Researcher: The target is a carboxypeptidase regulatory-like domain-containing protein from Betaproteobacteria.

Target sequence: MMKFPHRALPILIMILAFSPGLHAEEEPDSYEQEACTAEESRLPEEVYSSEGAEVVFVSGGIGYCESQAMQNASKEYPLELVFVQKTISHESYLAEIPVKITDAKGNLVLDTVTKGPYLLAKIPAGRYTVTANLYDEVKTHHLTIAKKHQRLVFVWVADY

Starting minibinder: MSEEERDRKLFREFLALYFQVLAMEFRDLPEDMDPTEAEIRELFERWKEVYREGKSEDEQYEFLKEAIREVLRERARQ

Co-folded model of the target and the binder:
């Protein structure tokens, strides 16, 4: 049985992948949910940042299983970024968000475009500035990486 | 810019910060325990005062964190 955190509800981008065909459903599913396969639960491939030394990151979380995989792995990374769009009535997880991270000296250490609503990064201890851009609406957060896992949520408000 | 347009832009800015505070500081709060629309509007009026005083983004964030806690505590007493 999978536990889902209350605040981080399963807000899905409407165009998320649909489940496998129902044609193969066996009746043992009457009180058990389909589990994510090992393939569906695999994290996207980690990437070395071309900007900053010793920065490694992964971005993803499109679809229920990959989202669960990213959330389950997040504690292994010093930095977790989450990108959402909200209205009063709903929220959408975002992808294709340009993200930049600069260190305390102003040097760029990460410059990428997200591949899902999550970005997990292994980044050296220090002070950083993170910017994220949705349609020229730029949001900036300052953070300190030390021993404790840091989670930042970037929220954009939609008009409807 | 009209007064209504300015207020609408401020409300949108407020909501972005409000939702961010909820997501980061109130992760374990059940969704049905979120502030009501009336409570959100009261938080907005209070936030506007802090915003107009020129408080930093960090100060606005901490204000909303505490203000939301107050709202939740007041509801629990009813």
């Amino acid at each position: 049985m999978m536990k889902f955190p209350h605040r981080a509800l399963p807000i899905l981008i409407m165009i998320l992948a649909f489940s496998p065909g129902l044609h193969a459903e066996e009746e043992p599913d009457s009180y058990e949910q389909e589990a994510c396969t090992a393939e569906e639960s695999r994290l996207p491939e980690e990437v070395y940042s071309s900007e900053g030394a010793e920065v490694v990151f992964v971005s993803g979380g499109i679809g229920y299983c990959e989202s669960q995989a990213m959330q389950n792995a997040s504690k292994e990374y010093p930095l977790e970024l989450v990108f959402v769009q909200k209205t009063i009535s709903h929220e959408s997880y975002l992808a294709e968000i340009p993200v930049k991270i600069t260190d305390a000296k102003g040097n760029l250490v990460l410059d990428t475009v997200t591949k899902g609503p999550y970005l997990l990064a292994k980044i050296p201890a220090g002070r950083y500035t993170v910017t994220a851009n949705l349609y020229d609406e730029v949001k900036t957060h300052h953070l300190t990486i030390a021993k404790k896992h840091q989670r930042l949520v970037f929220v954009w408000v939609a008009d409807y | 810019m009209s007064e209504e347009e300015r207020d609408r832009k401020l409300f949108r800015e407020f909501l972005a910060l409000y939702f961010q505070v909820l997501a980061m500081e109130f992760r374990d709060l059940p969704e049905d325990m979120d502030p009501t629309e009336a409570e959100i509007r009261e938080l907005f009026e209070r936030w506007k005062e802090v915003y107009r005083e020129g408080k930093s983004e960090d100060e606005q964030y901490e204000f909303l964190k505490e203000a939301i806690r107050e709202v939740l505590r007041e509801r629990a007493r009813q």

Modeller: Every structure here, and every gain, loss or tie, is computed rather than measured.

Researcher: Is replacing the binder's arginine 12 with glutamine tolerated without loss of affinity?

Modeller: No, predicted affinity falls. From the first helix, Arg12 forms salt bridges with target Glu137 and Asp159, lies against Val157 and hydrogen-bonds to its backbone. The variant cannot be placed confidently, plausibly because glutamine offers that acidic patch no positive charge.

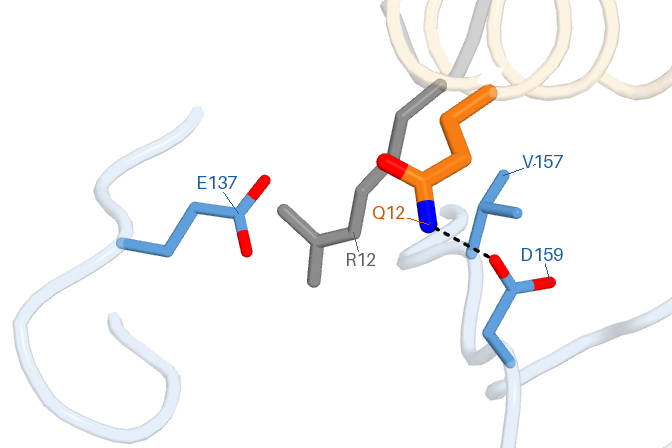
Arginine 12 to glutamine, with the old side chain gray, the new one orange, and target Glu137, Val157 and Asp159 blue. Only one of the repeated predictions is pictured each time, with dashes for its possible hydrogen bonds; the description keeps to bonds found in a majority of the models.

Researcher: Would arginine 12 to lysine count as affinity-maturing?

Modeller: No, computed affinity stays about flat. Lysine keeps target Val157 and the Asp159 salt bridge but loses Glu137 and the backbone bond, suggesting that charge matters more than those extras. Arginine stays.

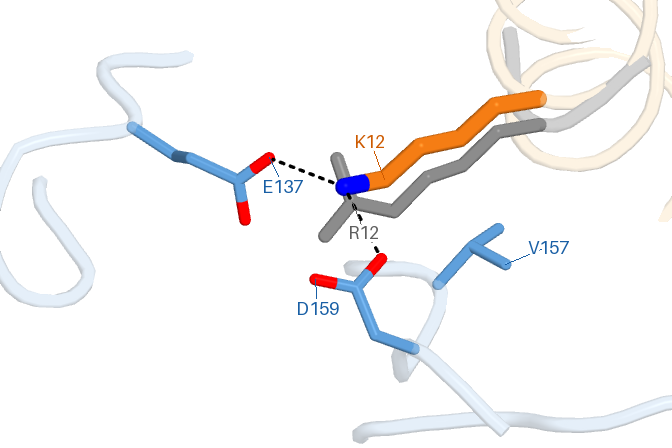
Arginine 12 to lysine, with target Glu137, Val157 and Asp159.

Researcher: Is leucine 22 to aspartate, with phenylalanine 26 to tryptophan, likely to hurt the interaction?

Modeller: Yes, it is predicted to. Leu22 in the first helix and Phe26 in the following loop both hydrogen-bond to target Arg7 through their backbones, and Leu22 also rests against it. The variant has no reliable placement, and neither replacement can be blamed alone.

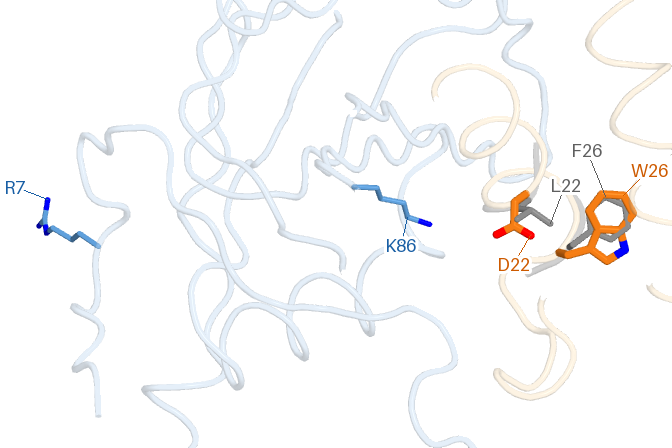
Leucine 22 to aspartate and phenylalanine 26 to tryptophan, with target Arg7 and Lys86.

Researcher: Where does phenylalanine 26 to tyrosine land relative to the running best?

Modeller: About on par in the predictions, so it is not kept. Tyr26 makes no lasting target contact, which suggests this position's backbone bond to target Arg7 is dispensable.

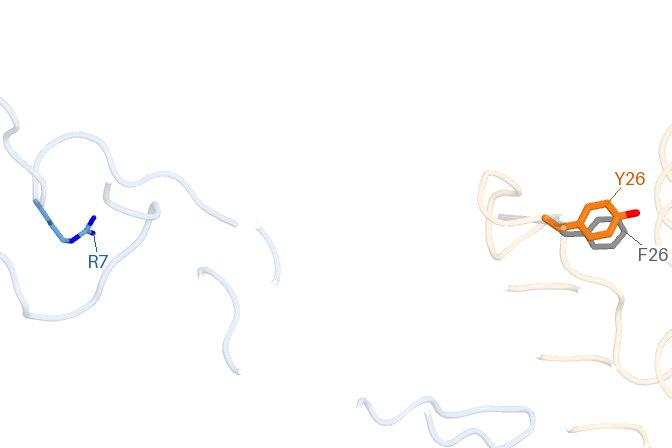
Phenylalanine 26 to tyrosine, with target Arg7.

Researcher: Characterise the effect of arginine 12 to glutamate plus methionine 24 to leucine.

Modeller: Unfavourable: predicted binding suffers, and the pose is uncertain. Glutamate probably repels target Glu137 and Asp159, arginine's former partners. However, first-helix Met24 lies against target Leu152 and Val153, so its replacement could also contribute.

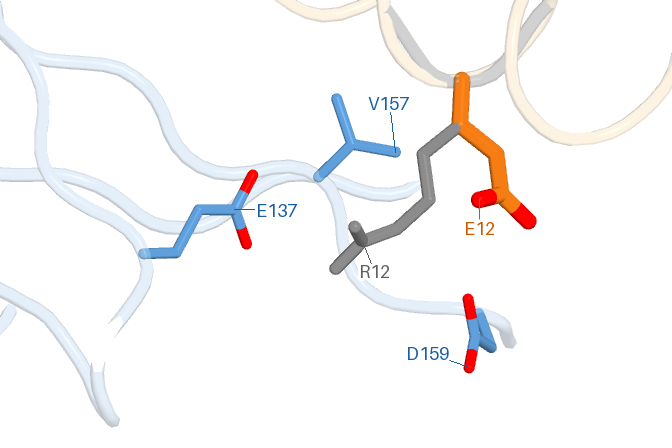
Arginine 12 to glutamate, laid onto the earlier pose, with target Glu137, Val157 and Asp159.

Researcher: Is leucine 15 to glutamate, with aspartate 34 to tryptophan, tolerated?

Modeller: No, modelled affinity drops. First-helix Leu15 sits against target Ile88 and Val157, a greasy setting for a charge, while loop residue Asp34 makes a salt bridge to target Arg7 that tryptophan cannot. Either could matter, and there is no trustworthy pose to examine.

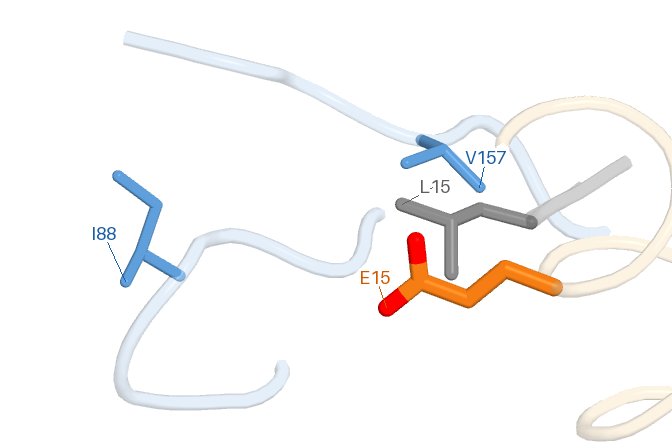
Leucine 15 to glutamate, with target Ile88 and Val157.

Researcher: Would glutamine 20 to glutamate be an affinity-maturing change?

Modeller: Yes, predicted affinity rises greatly. Gln20, in the first helix, hydrogen-bonds to target His141 and the Val153 backbone. Glu20 keeps the His141 bond, switches to the Val155 backbone, nestles against Lys139, Phe154 and Val155, and forms a salt bridge with Lys139. That charge pairing probably drives the gain, even though the pose shifts, parting binder Leu15 from target Ile88 and binder Phe19 from target Thr87. This becomes the running best.

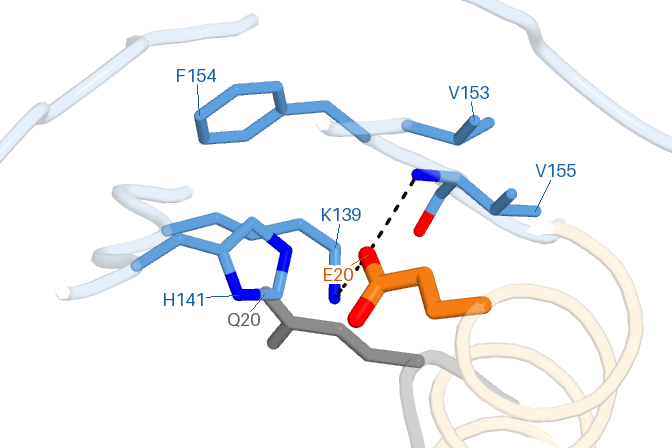
Glutamine 20 to glutamate, with target Lys139, His141 and Val153 through Val155.

Researcher: Is glutamate 20 to asparagine likely to hurt?

Modeller: Yes, predicted binding is far worse, with no dependable pose. Being neutral, asparagine cannot form the salt bridge to target Lys139, and it may be too short for the hydrogen bonds that glutamate or glutamine makes.

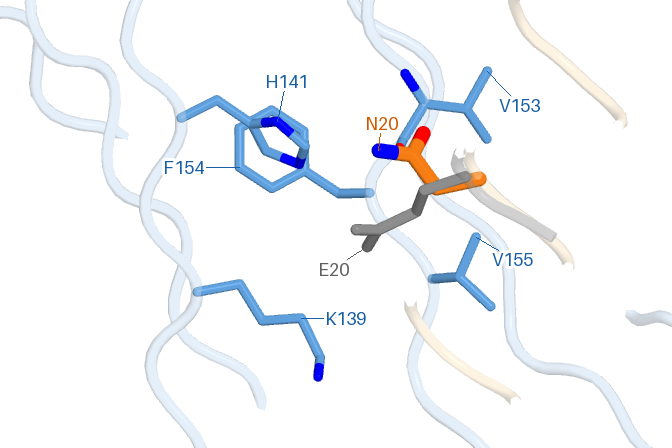
Glutamate 20 to asparagine, with target Lys139, His141 and Val153 through Val155.

Researcher: Where does glutamate 20 to tyrosine land?

Modeller: Far below the running best in predicted binding. Its placement is unresolved, but tyrosine lacks the charge for target Lys139, and its ring may fit poorly between His141 and Val155. Glu20 stays.

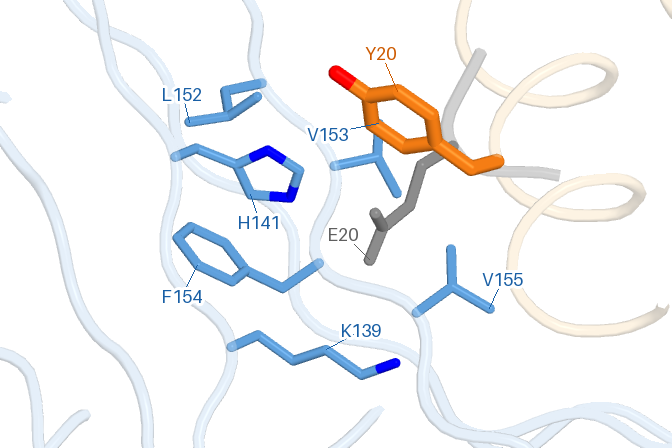
Glutamate 20 to tyrosine, with target Lys139, His141 and Leu152 through Val155.

Researcher: Characterise the effect of alanine 16 to phenylalanine.

Modeller: Strongly unfavourable for computed binding. First-helix Ala16 just grazes target Lys139, Val155 and Val157. The variant finds no convincing pose, probably because a bulky ring cannot fit where the helix runs so close to the target's strands.

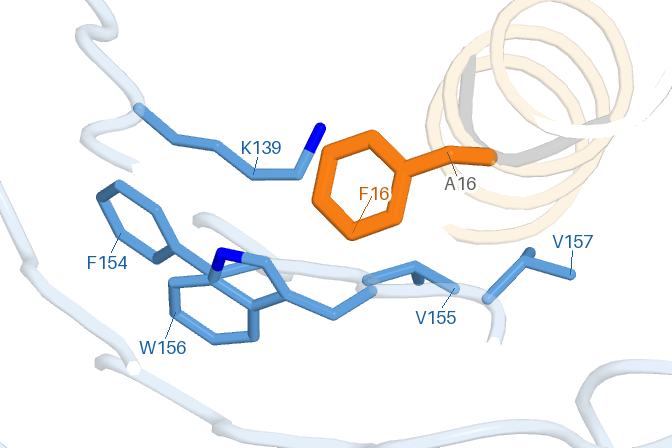
Alanine 16 to phenylalanine, laid onto the earlier pose, with target Lys139 and Phe154 through Val157.

Researcher: Is arginine 41 to methionine, with phenylalanine 44 to tyrosine, tolerated?

Modeller: Yes, with predicted affinity about unchanged. The pose shifts, but neither second-helix position holds a target contact before or after. The pair is not kept.

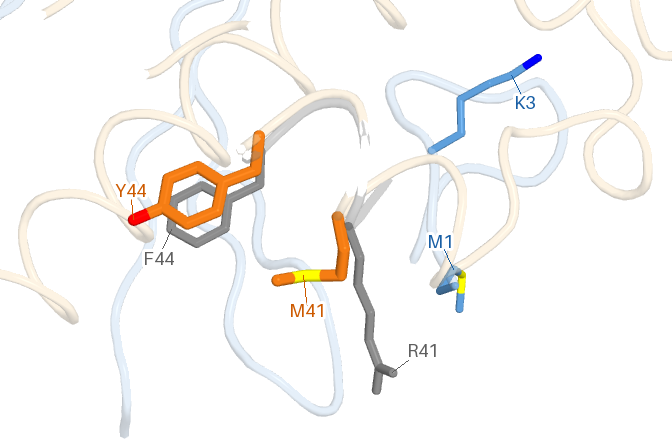
Arginine 41 to methionine and phenylalanine 44 to tyrosine, with target Met1 and Lys3.

Researcher: Would alanine 16 to aspartate, with glutamate 20 to glutamine, mature affinity?

Modeller: No, computed affinity stays roughly level, so the running best stands. Gln20 gives up glutamate's network for a hydrogen bond to the target's Val153 backbone. Asp16 takes over the salt bridge to target Lys139 and meets Val157, though near the like-charged Glu137. In the shifted pose, binder Phe11 and Phe19 reach target Ile88, and Phe19 regains target Thr87. Aspartate seems to compensate, suggesting that Lys139 can be served from either helical turn.

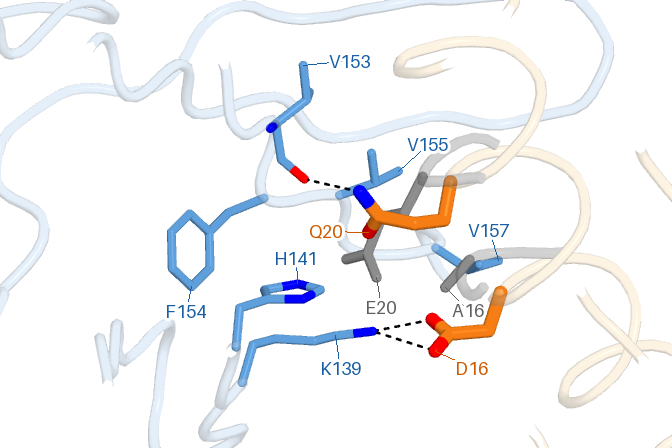
Alanine 16 to aspartate and glutamate 20 to glutamine, with target Lys139, His141, Val153 and Val157.

Researcher: Is alanine 38 to glutamate likely to hurt?

Modeller: No, it is predicted to help, and it joins the running best. This second-helix position has no stable target contact with either side chain. The pose shifts and binder Phe19 leaves target Val157, but the contacts do not explain the gain.

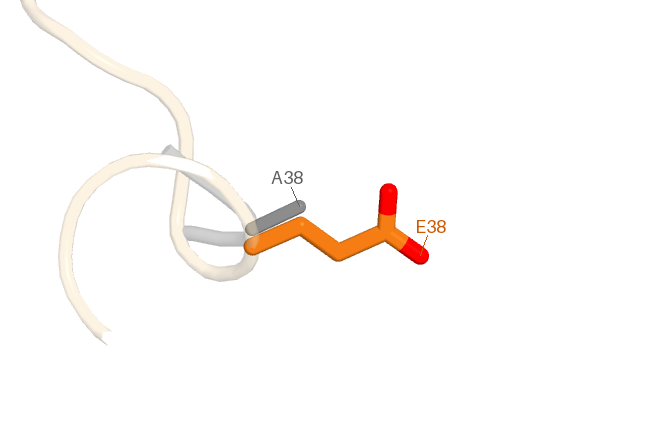
Alanine 38 to glutamate, with no target residue close enough to draw.

Researcher: Where does arginine 12 to lysine, with arginine 41 to glutamate, land?

Modeller: Far below the running best, by prediction, and without a reliable pose. Arg12 pairs with target Glu137 and Asp159, and Arg41 now leans on target Phe4. Lysine alone is neutral in the second round, which casts suspicion on Glu41, but the design has changed since, so the cause remains open.

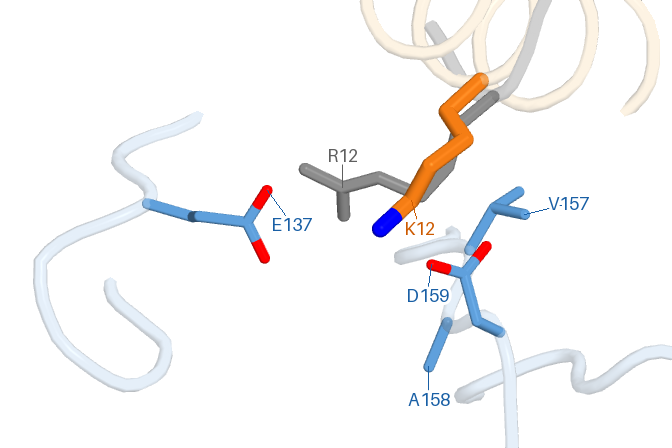
Arginine 12 to lysine, with target Glu137 and Val157 through Asp159.

Researcher: Characterise the effect of phenylalanine 11 to glutamate plus alanine 16 to glycine.

Modeller: Favourable: predicted binding improves, and both are carried forward. First-helix Phe11 rests on target Phe4, whereas Glu11 only brushes Phe4 and Met2. Gly16 keeps alanine's faint contacts. As the pose shifts, binder Arg12, Leu15 and Met24 gain packing against target Ala158, Val157 and His141, respectively. Glycine may let the helix settle closer, but neither replacement is tested alone.

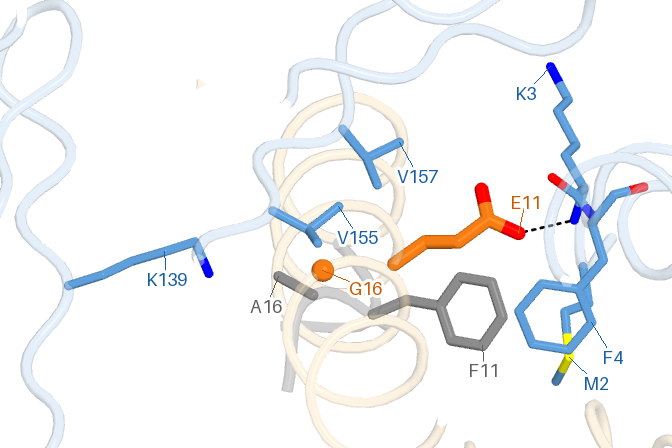
Phenylalanine 11 to glutamate and alanine 16 to glycine, with target Met2, Phe4, Lys139, Val155 and Val157.

Researcher: Is phenylalanine 14 to tryptophan tolerated?

Modeller: No, expected affinity declines. Neither ring at this first-helix position consistently touches the target, so the contacts leave the loss unexplained.

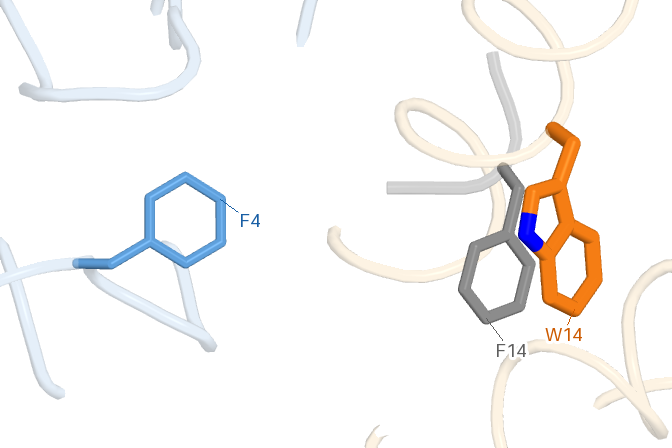
Phenylalanine 14 to tryptophan, with target Phe4.

Researcher: Would aspartate 34 to methionine, with arginine 41 to tyrosine, mature affinity?

Modeller: No, it erodes predicted affinity. Position 34 now has no lasting target contact either way, while Tyr41 loses arginine's hold on target Phe4. The pose shifts, binder Leu15 and Ile40 also leave Phe4, and Ile40 meets target Ile15 instead. Losing that cluster may be the cost, though the replacements' effects cannot be separated.

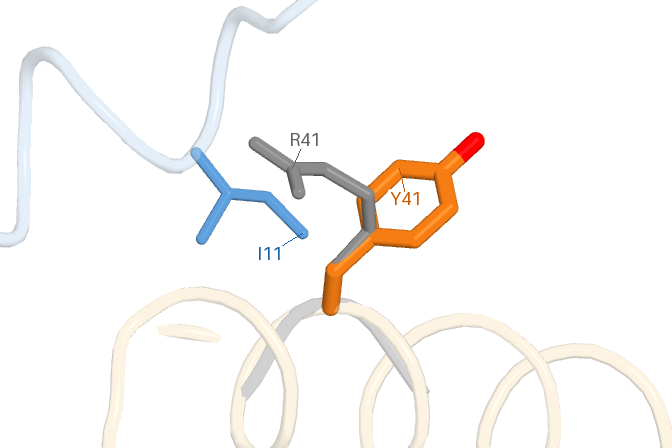
Arginine 41 to tyrosine, with the old binder laid onto the new pose and target Ile11 drawn.

Researcher: Which design is best overall?

Modeller: The one combining phenylalanine 11 to glutamate, alanine 16 to glycine, glutamine 20 to glutamate and alanine 38 to glutamate. Its predicted binding is far better than the start's, and its interface is confidently modelled.

Final sequence: MSEEERDRKLEREFLGLYFEVLAMEFRDLPEDMDPTEEEIRELFERWKEVYREGKSEDEQYEFLKEAIREVLRERARQ

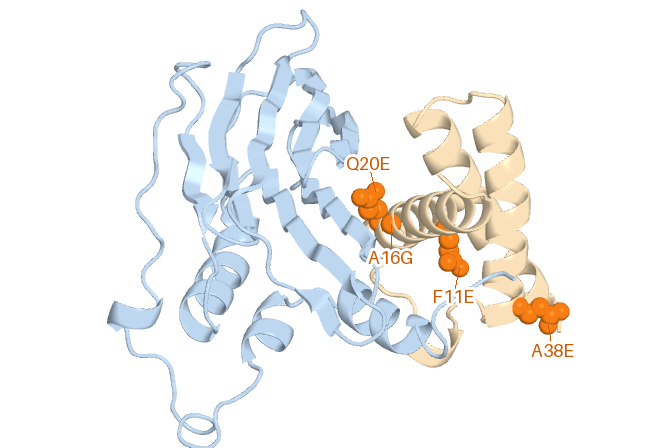
The final complex, with the target pale blue, the binder pale orange and the changed side chains as orange spheres.

Researcher: What does this target want from a binder?

Modeller: The predictions favour a helix lying along the target's strands with two charged anchors. One is glutamate at 20, engaging target Lys139, His141 and the Val155 backbone. The other is a positive side chain at 12, most safely arginine, facing target Asp159. Between them, position 16 does best small.

Hydrophobic side chains supply the packing: binder Leu15 against target Phe4 and Val157, Phe19 against target Lys86 and Val155, and Ala23 and Met24 around target Val153. Farther out, binder Ile40 and Arg41 meet target Phe4, Phe44 meets target Met2, and Asp58 and Tyr61 reach target His142 and His141, though none of these positions is tested alone. Binder Glu38 is favoured for reasons the contacts do not reveal.

The predictions argue against removing the positive charge at 12, asparagine or tyrosine at 20, a bulky ring at 16, tryptophan at 14 and, more tentatively, breaking up the cluster around target Phe4.